Side-chain swaps in an antibody Fv modelled against CynR

The target was the HTH-type transcriptional regulator CynR from Silicimonas sp., possibly a single domain of it: MNPLTMKHLRYFEALARLGHFGRAAEDCAITQPALSMQIRELEEIVGAPLVERAARQIRLTALGEDFAARARDPARGRRAG

The starting Fv was: VH: QVQLVQSGAEVKKPGASVKVSCKASGYTFTDYYMHWVRQAPGQGLEYMGWIYPEDGETNYAQKFQGRVTMTRDTSISTVYMEVRRLRSDDTAVYYCATKLRNTSVWGQGTLVTVSS VL: DIVMTQSPSSLSASVGDRVTITCRASQNIYGVLHWYQHEPGKAPKLLIYAASKLGGGVTSRFSGSGSGTDFTLTISTLQPEDFATYYCLQQYLNSGTFGGGTKVDIK

This is the structural model for those sequences.
């Protein structure tokens, strides 16, 4: 089990912002299968889904929406109590 | 079969540095983060930081920023952890550890004693 | 900056008892919390990862629950081999903090 890292946040932020695995993977300069694996690893690390797999378009879970906001500004997480 | 073997105990004076090695075997060294944890006498576990052996990226707990350096040599599947400007309260057993999928593997520990 | 408050610091219980240990994080760490068992003279052992997932080779008497800031380790039926100190570890976002530990003494 890898630690939760800034790389996971970067990849998830790209997915949340672009709404497309293919576009997010291109933005991150990795393959789409690699991005998908990283998102699944992130969900394993946080212990819950962040992306709704059944939706035809990318939709975030409620937890995923919260996580996306955190990923855009990770410094705020250090300040929040 | 997975094993982490650390270098032996060390005795140092305040102000010196110590470098502990951790040799990995039985798994793909570059695929897993290596963590460092210490335990001072009579105290709990204290997290120090990690290194990712594939690219050498590191992250240190705030308490250790500026005093700790972690490096690796992928040719011999070994990580190193150095603590500089040692103080008496750095006396502890130092562990390397890795988390495989659903288990953890720890080195045997390295006692570092800092005394005048 | 993430502080982990673990309680109790120690407890005594009988074989067969249900034991509950808690950790509270100073900020939302989602489910990025692990539980370790540490016996004197042995390496720490992973019991629970990602708040609730059972570690490999770990007896199902151990379970974990919680998310966000409040987490619980439960030992359903305490056994003599469960005499140890237990630690939570958070590893959210390039961070790592152990709780202060809970020493479990078996009577």
């Amino acid at each position: 089990m890898n630690p939760l890292t800034m790389k996971h946040l970067r990849y998830f932020e790209a997915l949340a912002r672009l709404g497309h695995f293919g576009r997010a993977a291109e933005d991150c300069a990795i393959t789409q299968p690699a991005l998908s694996m990283q998102i699944r690893e992130l969900e394993e690390i946080v212990g819950a889904p962040l992306v709704e797999r059944a939706a035809r378009q990318i939709r975030l879970t409620a937890l995923g929406e919260d996580f996306a906001a955190r990923a855009r500004d990770p410094a705020r997480g250090r300040r929040a109590g | 079969q997975v094993q982490l073997v650390q270098s032996g105990a060390e005795v140092k004076k305040p102000g010196a540095s110590v470098k502990v090695s951790c040799k990995a075997s039985g798994y793909t060294f570059t695929d897993y983060y290596m963590h460092w944890v210490r335990q001072a006498p009579g105290q709990g576990l204290e997290y120090m930081g990690w290194i990712y052996p594939e690219d050498g990226e590191t992250n240190y707990a705030q308490k250790f920023q500026g005093r700790v350096t972690m490096t690796r040599d992928t040719s011999i599947s070994t990580v190193y952890m150095e603590v500089r400007r040692l103080r008496s309260d750095d006396t502890a057993v130092y562990y390397c550890a890795t988390k495989l999928r659903n288990t953890s593997v720890w080195g045997q520990g390295t006692l570092v004693t800092v005394s005048s | 900056d993430i502080v982990m408050t673990q309680s109790p610091s120690s407890l005594s219980a009988s074989v067969g008892d249900r034991v509950t240990i808690t950790c509270r994080a100073s900020q939302n760490i989602y489910g990025v919390l692990h539980w370790y068992q540490h016996e004197p003279g042995k390496a720490p052992k992973l019991l629970i990862y990602a708040a609730s997932k059972l570690g490999g080779g770990v007896t199902s008497r151990f379970s974990g629950s919680g998310s966000g800031t409040d987490f619980t380790l439960t030992i359903s039926t305490l056994q003599p081999e469960d005499f140890a100190t237990y630690y939570c570890l958070q590893q959210y976002l390039n961070s790592g903090t152990f709780g202060g530990g809970t020493k479990v003494d078996i009577k």

The site comprised the target's N-terminal residues, M1 to L9, and helical surfaces around E44 to V46 and L63 to R70. VH met M1, P3 and T5, while VL met L4 and the helices. Binder residues are labelled VH or VL and numbered sequentially along each chain; unlabelled residues belong to the target. All structures and effects were computed, and none was measured. Each round was compared with the reference, the best design up to that point.

Round 1 combined VL Y30->M and VL A50->I. The tyrosine, in CDR-L1, lay against V46, L63, D66 and F67 and hydrogen-bonded to D66, while the alanine grazed E44, I45 and G47. In short, much weaker binding was predicted. No reliable pose emerged. Loss of the ring and hydroxyl, or crowding by isoleucine, could have been responsible.

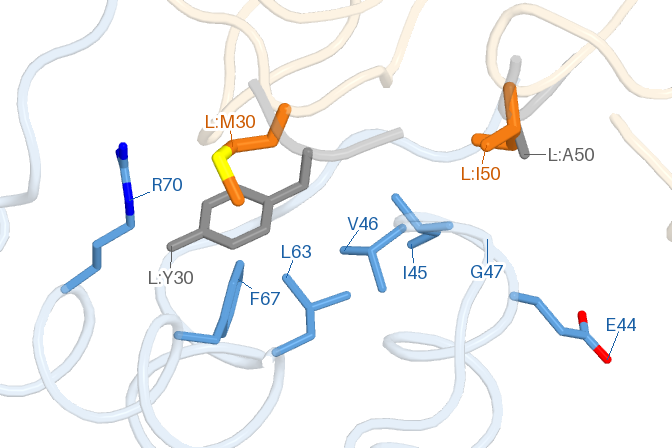
VL Y30->M and VL A50->I near E44 to G47, L63 and F67, with old side chains gray, new ones orange and target residues blue. The close-ups each come from a single predicted structure, whose polar contacts are dashed; the text follows the consensus of the predictions, so the two can differ.

Round 2 made the single swap VL L93->A in CDR-L3. The leucine rested on M6 and L9 and shared a backbone hydrogen bond with L4. This was a heavy loss for predicted binding. The complex could not be modelled with confidence. Alanine retains the backbone groups, so the missing hydrophobic bulk was the likely cause.

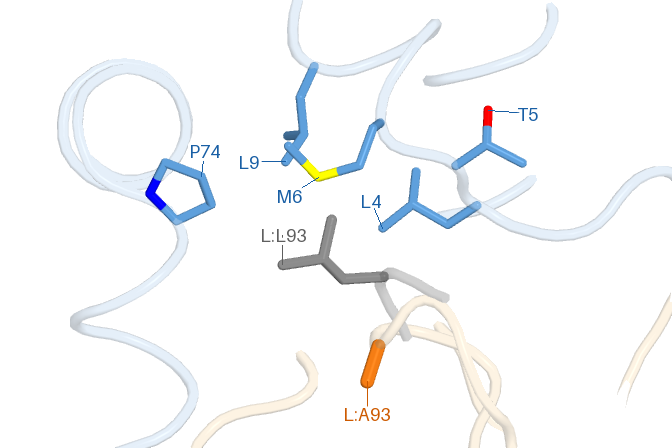
VL L93->A overlaid on the reference pose, near L4, M6 and L9.

Round 3 paired VL G31->N with VL L93->I. The glycine, in CDR-L1, bonded backbone to backbone with V46, and the leucine covered M6 and L9. With these swaps, predicted affinity fell sharply. The pose became uncertain, and the round could not distinguish a new side chain near V46 from altered branching near L9.

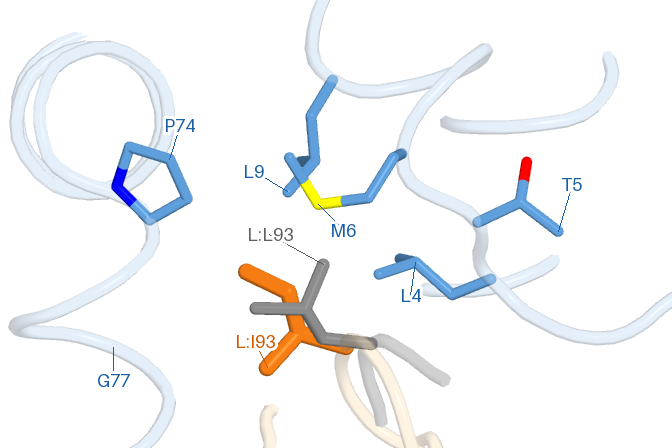
VL L93->I near L4, M6 and L9.

Round 4 tested VL V32->A, again with VL L93->I. The valine sat among L4, I45 and V46, bridging the N-terminal segment and a helix. The likely result was far poorer binding. No dependable pose was found. Alanine may have left that hydrophobic cluster underfilled, although the isoleucine remained a suspect.

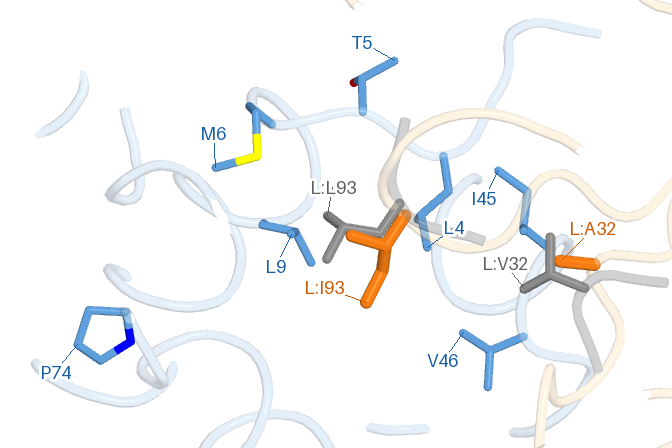
VL V32->A and VL L93->I near L4, M6, L9, I45 and V46.

Round 5 joined VL L93->I to VL Y49->E, replacing a framework tyrosine that only brushed E44. The pair was about neutral for predicted binding, and the starting design remained the reference. Glutamate made no lasting contact, while isoleucine touched L4 and L9. Isoleucine could therefore be accommodated, which suggested that the swaps at VL G31 and VL V32 had driven the preceding losses.

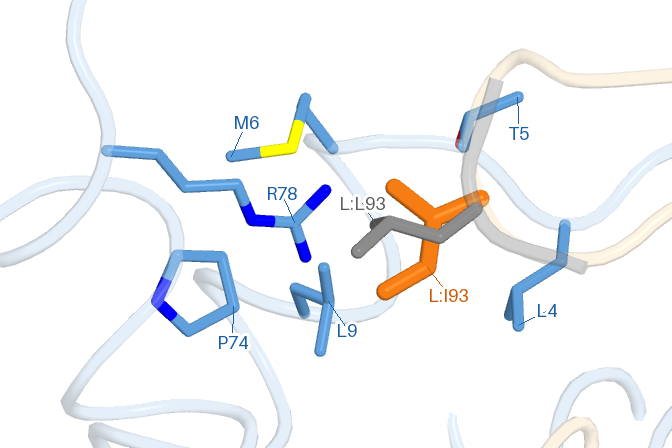
VL L93->I near L4, M6, L9 and R78.

Round 6 combined VH Y33->W and VL V32->E. The tyrosine, in CDR-H1, lay on P3 and T5, and the valine on L4, I45 and V46. Modelled affinity dropped steeply. There was no trustworthy pose to inspect. Burying a carboxylate among aliphatic side chains is costly, making glutamate the more plausible cause, though it was not isolated.

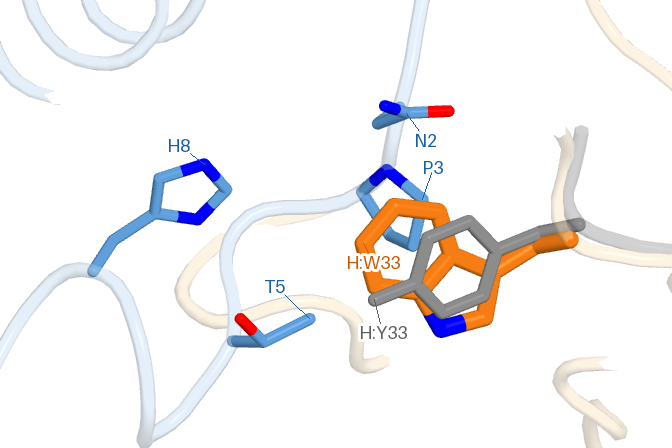
VH Y33->W overlaid on the reference pose, near P3, T5 and H8.

Round 7 paired VH Y33->W, over P3 and T5, with VH K99->Q, where the CDR-H3 lysine touched M1. In brief, binding was likely better, and both swaps entered the reference. Tryptophan kept the old contacts and reached H8. Glutamine stayed against M1 and hydrogen-bonded to its backbone. Nearby, VL H34 gained a bond to the N2 backbone, while VL N94 lost its bond to L4. A neutral amide may have suited the chain terminus better than a positive charge, but the credit could not be divided.

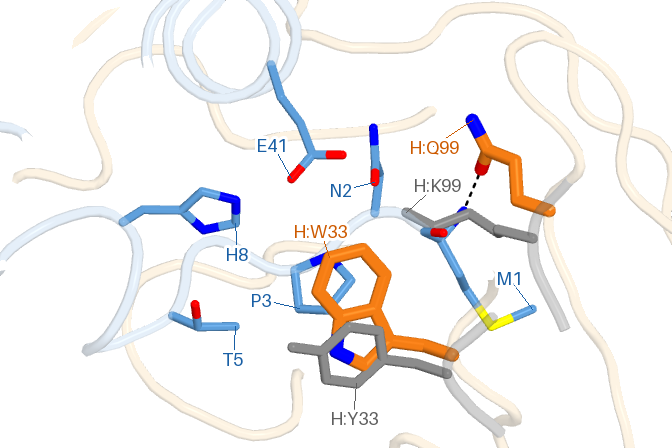
VH Y33->W and VH K99->Q near M1, P3, T5 and H8.

Round 8 made VL H34->F alone. This CDR-L1 histidine touched M1 and hydrogen-bonded to the N2 backbone. The swap counted as a win for predicted binding and was carried forward. Phenylalanine gave up the bond but lay against both M1 and N2. VH W33 and VH Q99 also met N2, and VL Q91 moved its hydrogen bond from the backbone of N2 to that of M1. A nonpolar ring probably made a better wall for the methionine.

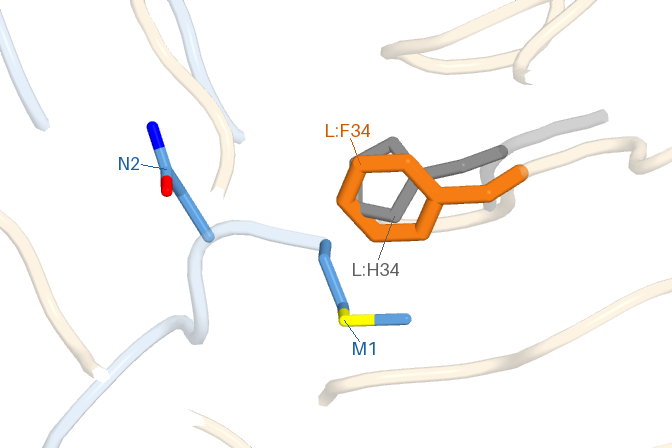
VL H34->F beside M1 and N2.

Round 9 combined VH N59->H with VL V32->S. The asparagine, in CDR-H2, had no persistent target contact, whereas the valine occupied the L4, I45 and V46 cluster. Expected affinity declined severely. The binder could not be placed reliably. A small polar serine in that cluster was the likelier cause, consistent with the alanine and glutamate variants.

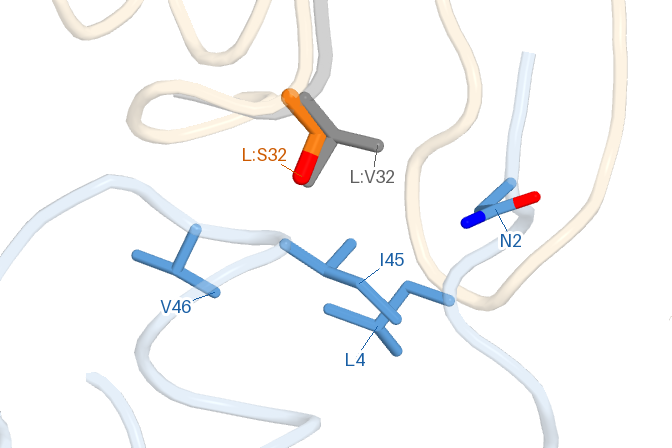
VL V32->S overlaid on the reference pose, near L4, I45 and V46.

Round 10 introduced VL Y92->S and VL L93->T. In the reference, the tyrosine touched L4 and hydrogen-bonded to R70, and the leucine contacted L4, T5, M6 and L9. The forecast was much weaker binding. No convincing pose remained. Both swaps removed hydrophobic surface from CDR-L3, probably leaving too little to hold L4 and its neighbours.

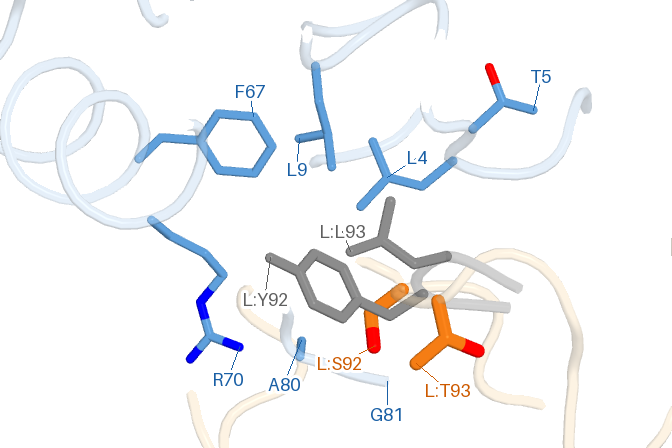
VL Y92->S and VL L93->T near L4, T5, L9 and R70.

Round 11 tested VL G31->I alone. The glycine by then made only light contact with I45 and V46. Predicted binding was a heavy loser here. The pose was poorly defined. Together with the asparagine variant, this suggested that the loop needed glycine's lack of a side chain or its backbone freedom, however modest its contacts appeared.

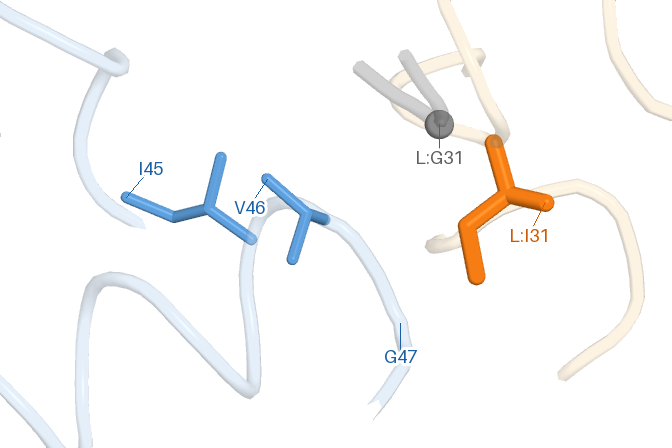
VL G31->I near I45, V46 and G47.

Round 12 paired VH W50->M with VH L100->I. The CDR-H2 tryptophan covered P3 and T5, and the CDR-H3 leucine had no steady contact. With these swaps, predicted affinity rose, and the variant became the reference. Methionine touched only P3, and isoleucine remained clear of the target. Framework residues VH V37 and VH Y47 now met M1, and VL Q27 reached R78, while VH W33 lost N2, H8 and E41. Reduced bulk may have let M1 settle deeper between the domains, but neither swap was tested separately.

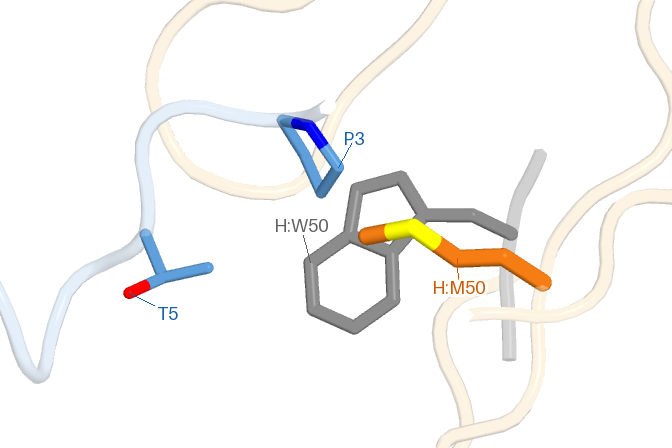
VH W50->M near P3 and T5.

Round 13 was the reversion VH W33->Y, at a tryptophan now resting on P3 and T5. In short, binding was likely unchanged, and the reference kept tryptophan. Tyrosine made the same contacts, so either ring appeared sufficient. This hinted that VH K99->Q had supplied the gain in round 7, although the surroundings had since changed.

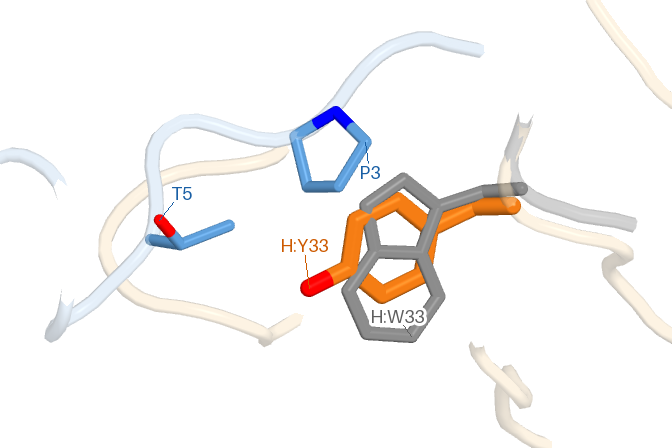
VH W33->Y near P3 and T5.

Round 14 combined VL Y30->N and VL L93->Y. The tyrosine lay on L63, F67 and R70 and hydrogen-bonded to D66 and R70, and the leucine met L4, M6 and L9. The pair was strongly unfavorable for modelled binding. No credible pose resulted. Asparagine could have been too short to replace the ring, or the new tyrosine too large for the leucine's space.

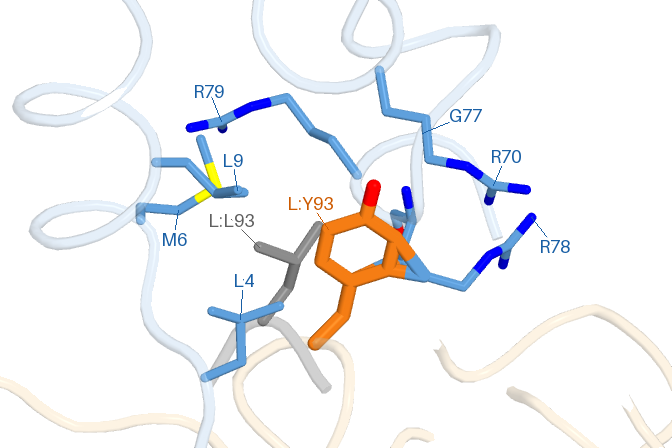
VL L93->Y near L4, M6, L9 and R78.

Round 15 made VL N28->T and VL V32->Y in CDR-L1. The asparagine touched R70, and the valine L4, I45 and V46. Computed affinity fell a long way. The placement of the binder was again uncertain. Tyrosine plausibly overfilled a space that suited valine, though threonine may have contributed.

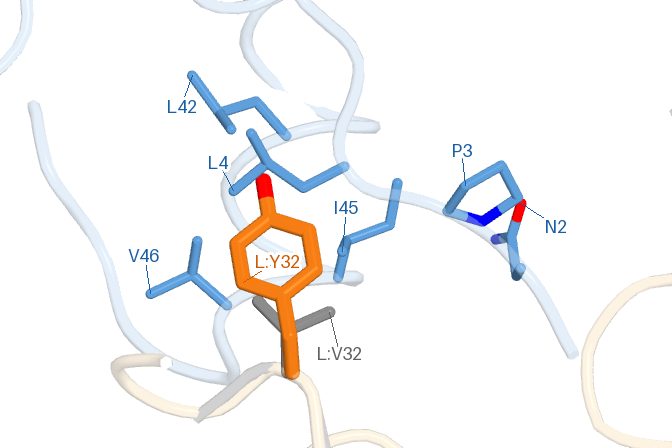
VL V32->Y overlaid on the reference pose, near L4, I45 and V46.

Round 16 paired VH Q99->L with VL Q27->D. The VH glutamine touched M1 and bonded to its backbone, and the VL glutamine rested on R78. The prediction, in brief, was far worse binding. A pose was still obtained, with leucine against M1 and bonded to it through the main chain. Aspartate touched R78 and R79 and bonded to the R79 backbone. However, VH V37 and VH Y47 lost M1, and VL F34 lost N2. Removing the VH amide may have unseated the terminus, a cost that new contacts at the edge did not offset.

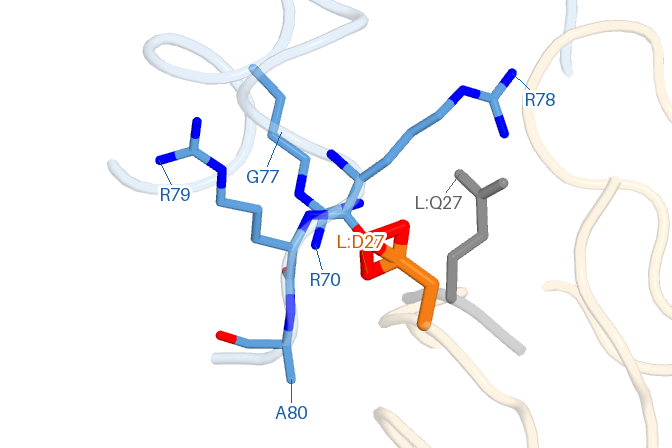
VL Q27->D near R70, R78 and R79.

Round 17 combined VL V32->L and VL F34->L. The valine contacted L4, I45 and V46, and the phenylalanine M1 and N2. This amounted to a large loss in predicted binding. No well-supported pose was produced. Both replacements were hydrophobic, suggesting that shape mattered at one or both positions.

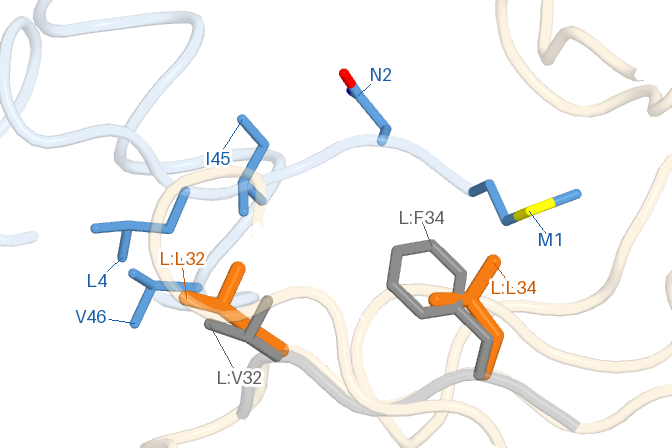
VL V32->L and VL F34->L overlaid on the reference pose, near M1, N2, L4, I45 and V46.

The best design was that of round 12, carrying VH Y33->W, VH W50->M, VH K99->Q, VH L100->I and VL H34->F. Its interface was modelled confidently, and it was predicted to bind far better than the starting Fv. Its sequence was: VH: QVQLVQSGAEVKKPGASVKVSCKASGYTFTDYWMHWVRQAPGQGLEYMGMIYPEDGETNYAQKFQGRVTMTRDTSISTVYMEVRRLRSDDTAVYYCATQIRNTSVWGQGTLVTVSS VL: DIVMTQSPSSLSASVGDRVTITCRASQNIYGVLFWYQHEPGKAPKLLIYAASKLGGGVTSRFSGSGSGTDFTLTISTLQPEDFATYYCLQQYLNSGTFGGGTKVDIK

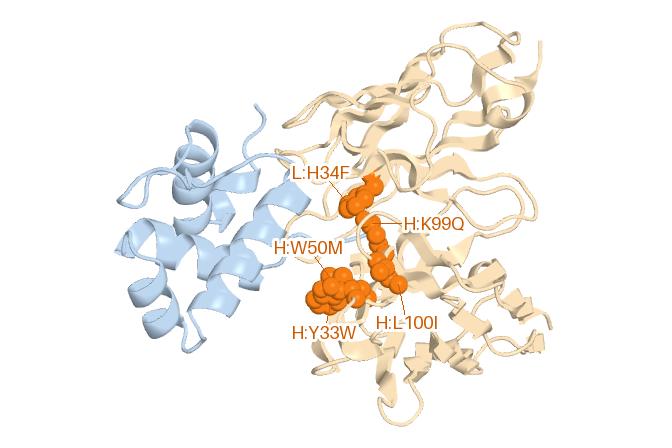
The whole final complex, with the target pale blue, the binder pale orange and side chains that differ from the start as orange spheres.

The predictions favored a binder that enclosed M1 between VH and VL. That pocket was lined by nonpolar side chains, including VL F34, VH V37 and VL L89, while VH Q99, VH H35 and VL Y36 hydrogen-bonded to the M1 backbone. A neutral amide appeared preferable to lysine or leucine at VH 99. Over P3, tyrosine or tryptophan served at VH 33, and methionine at VH 50 belonged to a favorable pair.

Elsewhere, the predictions favored preserving the VL contacts: a leucine-sized aliphatic residue at VL 93 near L4, M6 and L9, glycine at VL 31, and valine at VL 32 between L4, I45 and V46. Every variant replacing that valine fared much worse, as did those replacing VL Y30 or VL Y92, although each carried a second swap. The changes to avoid, on this computed evidence, were adding a side chain at VL 31, altering size or polarity at VL 32, shrinking VL 93, and trading the grip on M1 for peripheral contacts.